Variants of a minibinder against a Rubrivirga HigA2-like protein

Target, a HigA2-like helix-turn-helix domain-containing protein from Rubrivirga: MPGPTRSTGNVFEDLGFESEEAALLRVKSRLLSSLASFVAEFDTQADAAAALGVSRPRVSEIKNGHLDKFSTDNLIGLCYRAGLRVPDFDLVPAR

Starting binder, 94 residues: SREEREAMEKRIKELIVKLVEAFQETKDKNFALNSISAARKQFRKLFEKYGIGEGMRKEIFRALDVFEEMVKGYKGDDDEYLEREGRRVREVLQ

The two are predicted to dock like this:
């Protein structure tokens, strides 16, 4: 069993992704999860697709969490179509 | 080598268990689905790198399929469901 039940790190690093890719996947996962929550508010995938301006298969990829089907640029754009905004943020030094 | 392959097979199984336990704790379905998607991609790379056999690849992906079913089927406020389905995933890995 792992130690504490809470993760204190990046699960993608645990899976063995290189640190740079793992950091990217963490950001992509947060963006994609927000889109999944958005599309879940619609009665049908067709309505969600219309709202995002994408195909119905694309909505299915969002709902199923298929990270490798999206670039970060694509996800940010889709978030904007959904009315979601990436806030300003500051970078911090690695330790 | 056979030792390296067997160690990686064990590590992959431990990673799946870790993902299941993280979902049981957080109940975050979207993150779990994202993690499963990432795991499939990474495990395909490891399968090729370490020469993992087709039977073991199918066993590992079946465990991820069962875990994905667990995530999609969770409707909230059901710790018994989470325990039962988590055991189901572990049983596939044995």
């Amino acid at each position: 069993m792992p130690g504490p039940t809470r993760s204190t790190g990046n699960v993608f690093e645990d899976l063995g992704f290189e640190s740079e890719e793992a950091a990217l996947l963490r950001v992509k996962s947060r963006l994609l999860s927000s889109l999944a929550s958005f599309v879940a508010e619609f009665d049908t995938q067709a309505d969600a697709a219309a709202a995002l301006g994408v195909s119905r298969p694309r909505v299915s990829e969002i709902k199923n969490g298929h990270l490798d089907k999206f670039s970060t640029d694509n996800l940010i754009g889709l978030c904007y179509r959904a009315g979601l905004r990436v806030p300003d943020f500051d970078l911090v030094p690695a330790r | 080598s056979r030792e390296e392959r067997e160690a990686m097979e064990k590590r992959i199984k431990e990673l799946i268990v870790k993902l299941v336990e993280a979902f049981q704790e957080t109940k975050d379905k979207n993150f779990a689905l994202n993690s499963i998607s990432a795991a499939r991609k990474q495990f395909r790379k490891l399968f090729e790198k370490y020469g993992i056999g087709e039977g073991m690849r199918k066993e590992i992906f079946r465990a991820l399929d069962v875990f994905e079913e667990m995530v999609k089927g969770y409707k909230g406020d059901d710790d018994e469901y989470l325990e039962r389905e988590g055991r189901r995933v572990r049983e596939v890995l044995q």

The site included a hydrophobic patch of target Val11, Phe12, Leu15 and Phe17, bordered by acidic Asp14 and Glu21, and extended over target residues 29 to 37 and 63 to 68. Binder helix 2 supplied most contacts, helped by helices 1 and 3. All structures and binding outcomes here were computed, not measured. Each mutant was built on and compared with the template, the best design so far, and its substitutions were carried forward only where stated.

1. The mutant with glutamate 21 to glycine and alanine 38 to valine underperformed the template in predicted binding. Val38, in helix 2, still met target Phe12 and Phe17 and added Leu67, but binder Asn30 and Gln42 each lost a hydrogen bond. Binder position 21 had no steady contact, although glycine may have loosened helix 1.

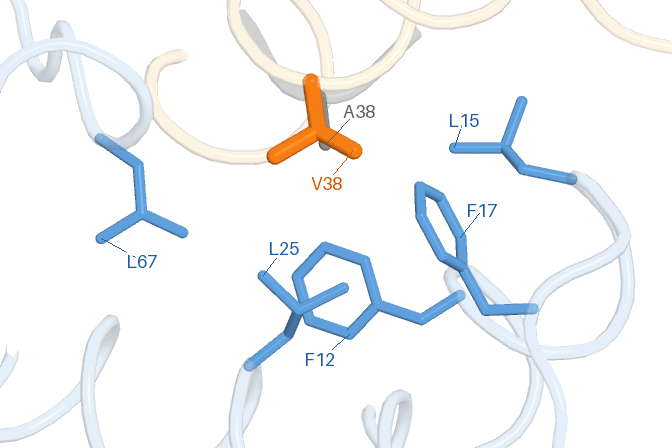
Alanine 38 to valine near target Phe12, Phe17 and Leu67, with the old side chain gray, the new one orange and target residues blue. Dashes in these pictures mark polar contacts in a single prediction; only those that persist from model to model count as bonds in the text.

2. Alanine 38 to lysine and lysine 41 to arginine gave a mutant predicted to bind far more weakly. Both new side chains formed salt bridges with target Asp68, the bridge to target Glu21 disappeared, and the binder shifted. A long, charged residue probably fitted poorly against the target's phenylalanines.

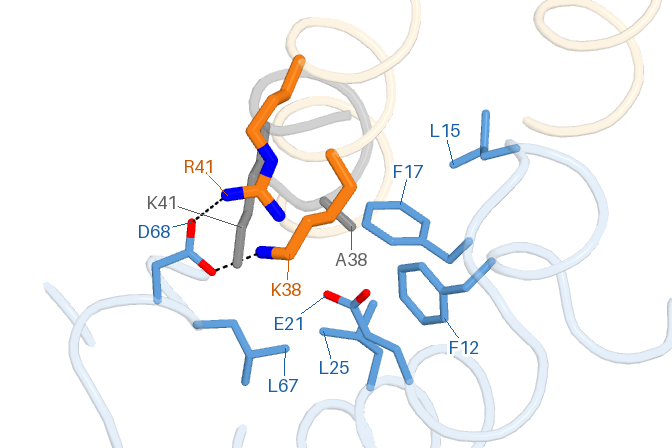
Alanine 38 to lysine and lysine 41 to arginine near target Phe12, Phe17, Glu21 and Asp68.

3. With asparagine 30 to methionine and arginine 90 to tryptophan, modelled association was strongly disfavored. Met30 lay against target Ser33 and Ala36 but gave up asparagine's hydrogen bonds to target Ser37 and the Ser33 backbone. That loss may have mattered, though an indirect effect from position 90, out of contact in helix 4, remained possible.

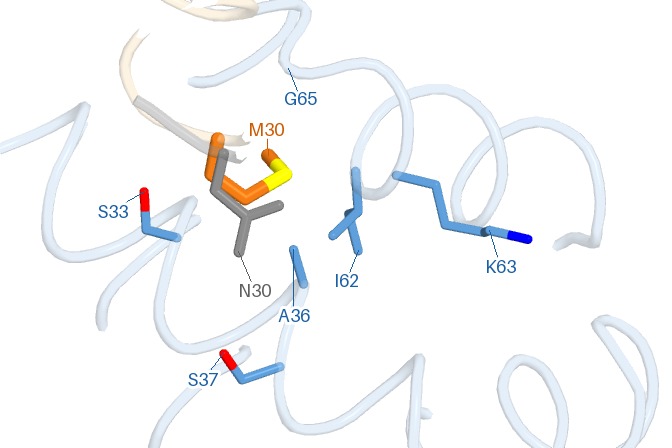
Asparagine 30 to methionine near target Ser33, Ala36 and Ser37.

4. On changing leucine 15 to tyrosine, predicted affinity fell sharply. The leucine, in helix 1, had rested against target Asp14 and Leu15. The mutant could not be placed reliably, so crowding by the larger, more polar ring was only a possible explanation.

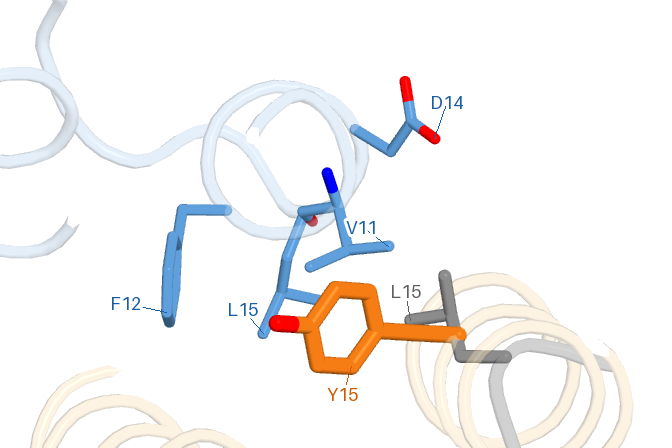
Leucine 15 to tyrosine near target Asp14 and Leu15.

5. Asparagine 34 to aspartate left the template with a large advantage in computed binding. This helix 2 position retained hydrogen bonds to target Ser29 and Ser33 but lost one to the Ser29 backbone. Aspartate lacks the amide's hydrogen bond donor, and burying its charge beside target Leu67 was probably costly.

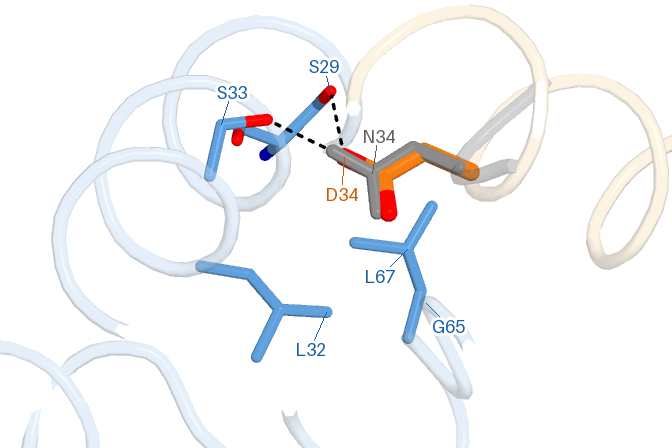
Asparagine 34 to aspartate near target Ser29, Ser33 and Leu67.

6. The mutant with leucine 19 to valine and leucine 33 to methionine was predicted to underperform the template. Position 19 still only grazed target Val11 and Leu15, and position 33 still leaned on target Asn64. The contacts did not explain the decline.

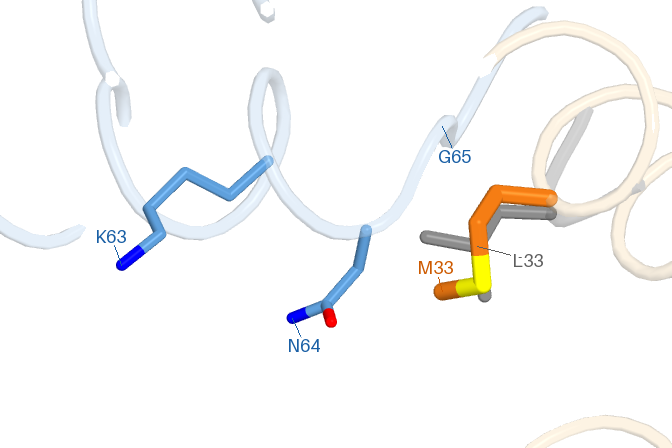
Leucine 33 to methionine near target Asn64.

7. Leucine 33 to phenylalanine and glutamine 42 to glycine gave much weaker predicted binding. No reliable arrangement of the complex emerged. Gln42 had covered target Phe17 and hydrogen bonded to the backbone of target Leu15 and Gly16. Glycine removed that side chain and may have destabilized helix 2, while phenylalanine may have crowded target Asn64.

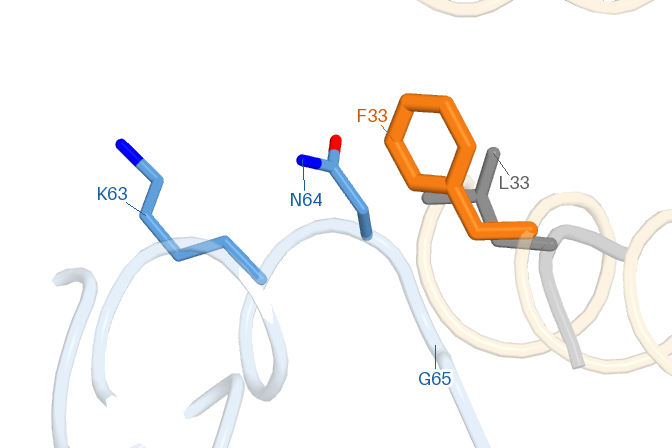
Leucine 33 to phenylalanine near target Asn64.

8. For lysine 18 to histidine with leucine 33 to glutamine, modelled association was disfavored. The shorter histidine lost the salt bridge to target Asp14. Gln33 traded packing against target Asn64 for a hydrogen bond to its backbone, while binder Ser37 lost its bond to the target Leu67 backbone. The losses apparently outweighed the gains.

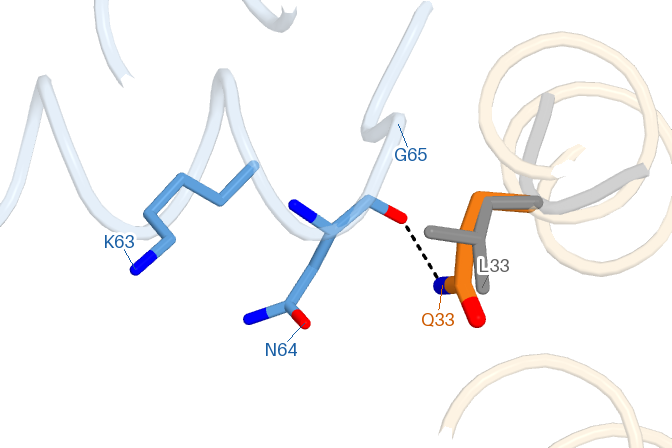
Leucine 33 to glutamine near target Asn64.

9. On changing asparagine 34 to isoleucine, predicted affinity rose. The hydrogen bonds to target Ser29 and Ser33 vanished, but packing spread from target Ser29 and Leu67 to include Leu32, Ser33 and Gly65. Together with the aspartate result, this suggested a pocket that preferred nonpolar bulk despite its serines. A buried polar group must shed water, so its hydrogen bonds can bring little net benefit. This mutant became the template.

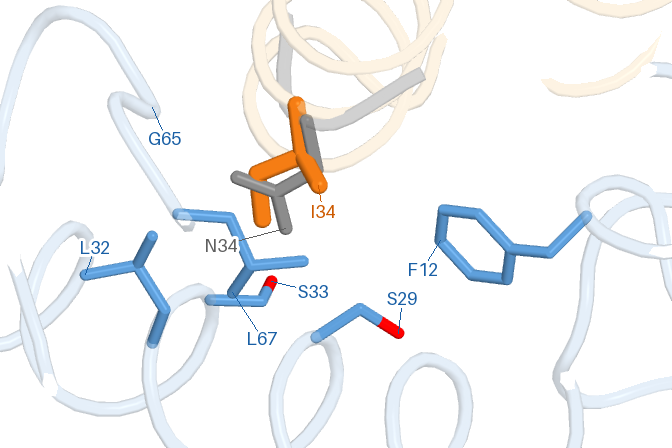
Asparagine 34 to isoleucine near target Ser29, Leu32, Ser33 and Leu67.

10. Alanine 39 to methionine left the advantage in computed binding with the template. The longer side chain reached only target Leu15, as alanine had, and binder Gln42 lost its hydrogen bond to the target Gly16 backbone. The extra bulk may have nudged helix 2 outward.

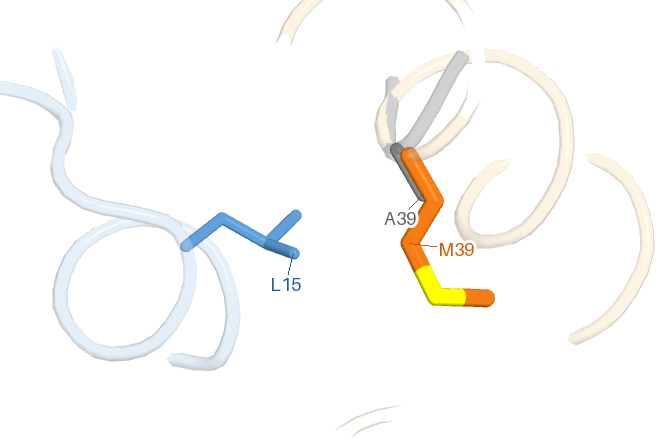
Alanine 39 to methionine near target Leu15.

11. The mutant with lysine 18 to methionine and serine 37 to asparagine was predicted to outbind the template. Met18 replaced the salt bridge to target Asp14 with packing. Asn37 stayed against target His66 and added hydrogen bonds to the backbone of target Asn64 and Gly65. Its longer reach plausibly helped, but neither substitution was tested alone. Both entered the template.

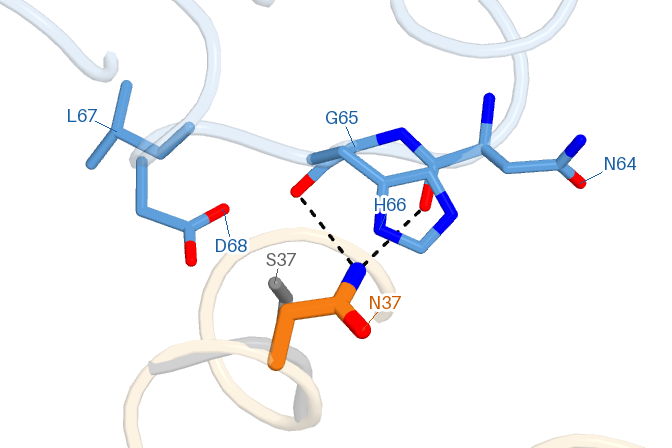
Serine 37 to asparagine near target Asn64, Gly65 and His66.

12. Leucine 15 to methionine and leucine 33 to alanine gave a mutant expected to bind about as strongly as the template. Flexible Met15 preserved the contact with target Leu15, whereas Ala33 scarcely reached target Asn64. New salt bridges from binder Lys41 and Lys45 to target Glu21 may have offset the lost packing.

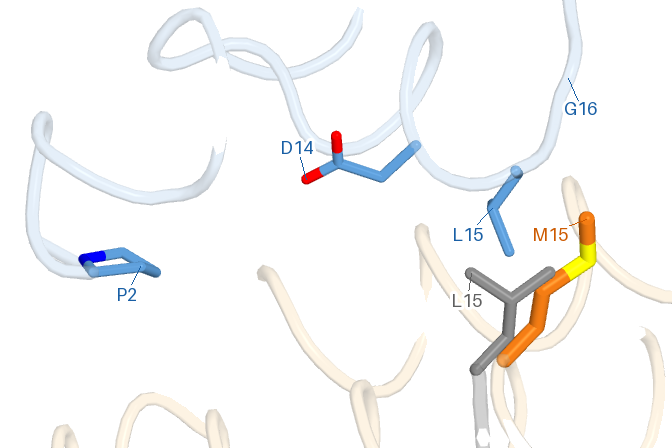
Leucine 15 to methionine near target Asp14 and Leu15.

13. With leucine 19 to glycine and lysine 72 to methionine, modelled association was disfavored. Met72, in helix 3, touched target Asn64 without lysine's hydrogen bond. Gly19 lost leucine's faint contacts with target Val11 and Leu15, and binder Phe31 left target Phe12 and Ser29, perhaps because the leucine had supported the binder's own fold.

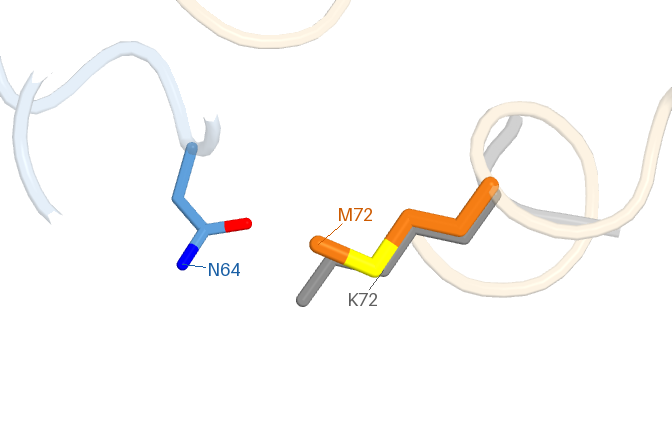
Lysine 72 to methionine near target Asn64.

14. On changing methionine 18 to tyrosine and glutamine 42 to phenylalanine, predicted affinity fell steeply. Tyr18 added contact with target Pro4 and a hydrogen bond to target Asp14. Phe42 covered target Leu15, Gly16 and Phe17 but could not hydrogen bond to the Gly16 backbone. Leaving that backbone unpaired may have cost more than the added contacts returned.

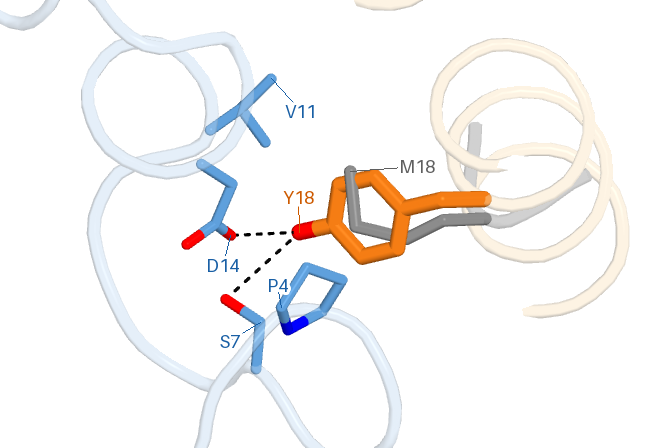
Methionine 18 to tyrosine near target Pro4 and Asp14.

15. Leucine 33 to isoleucine with phenylalanine 43 to serine left the template far ahead in computed binding. Ile33 still met target Asn64. Ser43, however, lost the ring's contact with target Leu15, and binder Leu15 and Ala39 parted from that residue too, suggesting that a hydrophobic cluster had come apart.

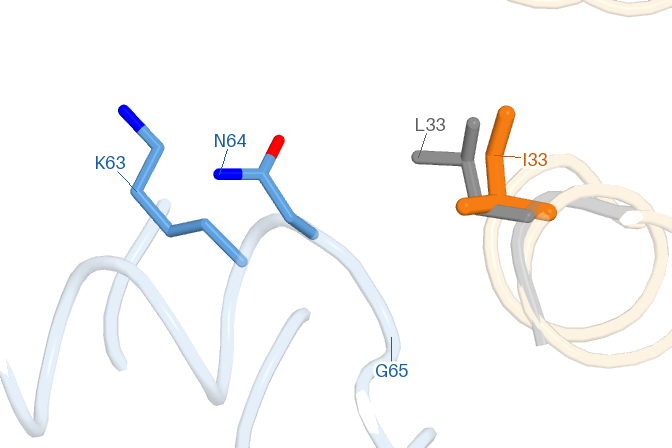
Leucine 33 to isoleucine near target Asn64.

16. The mutant with alanine 38 to phenylalanine fell far short of the template in predicted binding. The ring added target Leu25 and Leu67 to alanine's partners, Phe12 and Phe17, but binder Leu15, Ile34 and Gln42 each lost a contact. It probably wedged the surfaces apart, consistent with the mutants carrying valine or lysine here.

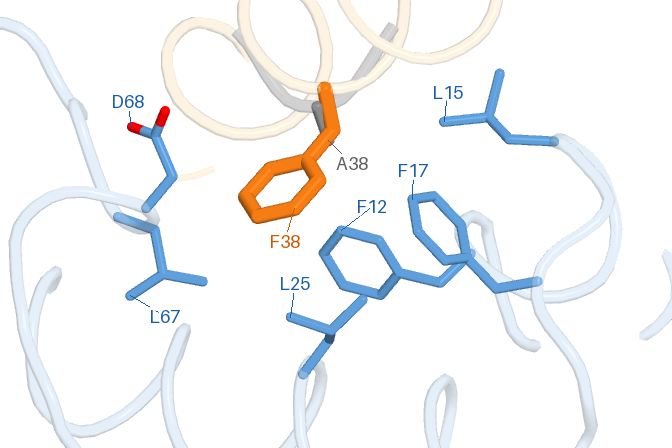
Alanine 38 to phenylalanine near target Phe12, Phe17, Leu25 and Leu67.

17. Arginine 11 to glutamate and isoleucine 12 to methionine gave predicted binding about equal to the template's. Arg11 had only brushed target Asp14, and neither Ile12 nor the new residues made steady contact. This part of helix 1 seemed peripheral enough to tolerate a charge reversal.

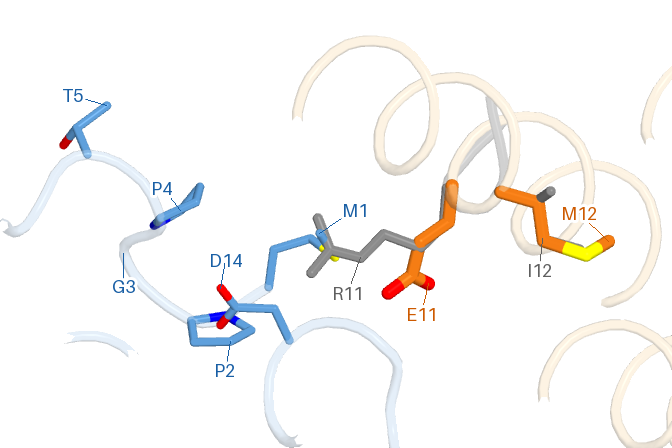
Arginine 11 to glutamate and isoleucine 12 to methionine near target Pro2, Gly3 and Asp14.

18. For phenylalanine 31 to tyrosine with asparagine 37 to serine, modelled association was disfavored. Tyr31 kept contact with target Val11 but lost Phe12 and Ser29. The restored serine bonded to the backbone of target Gly65 but not Asn64. Either loss could have contributed.

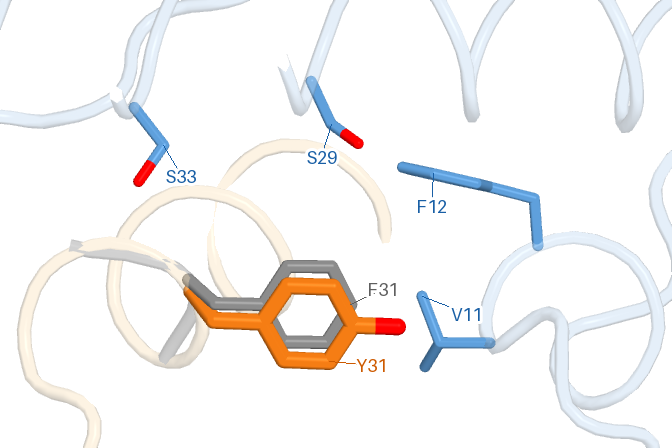
Phenylalanine 31 to tyrosine near target Val11, Phe12 and Ser29.

19. On changing lysine 41 to isoleucine and lysine 45 to arginine, predicted affinity rose. Lys41 had hardly reached target Glu21 and Asp68, and Lys45 had no steady partner. Ile41 now lay against target Phe17 and Asp68, while Arg45, a helical turn along, formed a salt bridge with target Glu21. The pair appeared to suit the hydrophobic patch and its acidic edge, and both were kept.

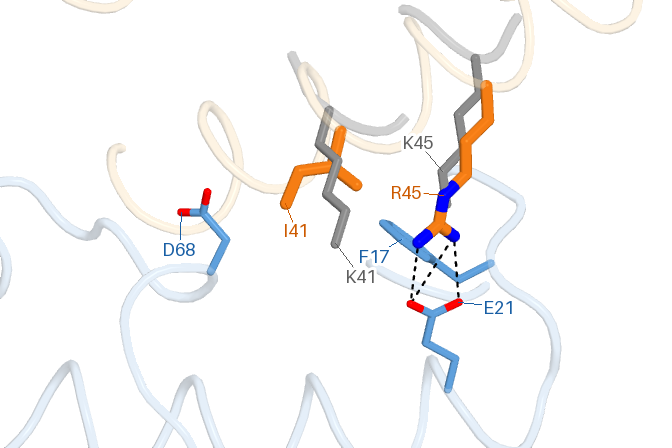
Lysine 41 to isoleucine and lysine 45 to arginine near target Phe17, Glu21 and Asp68.

Mutant 19 ranked best overall, with far stronger predicted binding than the start. Its substituted residues were Met18, Ile34, Asn37, Ile41 and Arg45.

Final binder: SREEREAMEKRIKELIVMLVEAFQETKDKNFALISINAARIQFRRLFEKYGIGEGMRKEIFRALDVFEEMVKGYKGDDDEYLEREGRRVREVLQ

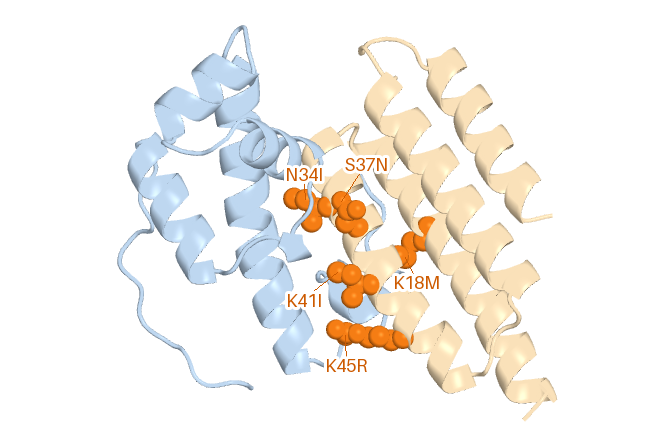
The final complex, with the target pale blue, the binder pale orange and side chains that differ from the start as orange spheres.

Against this target, the predictions favored an interface carried by helix 2 with a nonpolar center. On the binder, that meant isoleucine at 34, small alanines at 38 and 39, phenylalanines at 31 and 43, and leucine or possibly methionine at 15 in helix 1. Around these, they favored amides at 30, 37 and 42 that reached the target backbone, and a nonpolar residue at 41 paired with arginine at 45 facing target Glu21. Methionine served at 18 without a salt bridge. Many of these preferences came from paired substitutions and were correspondingly less certain.

The predictions argued most directly against aspartate at binder position 34, bulk at 38 or 39, and tyrosine at 15. Mutants that put glycine into a helix or removed the backbone-bonding amides also fared poorly. Extra contacts alone were a weak guide, since a larger side chain often gained them while its neighbors lost theirs.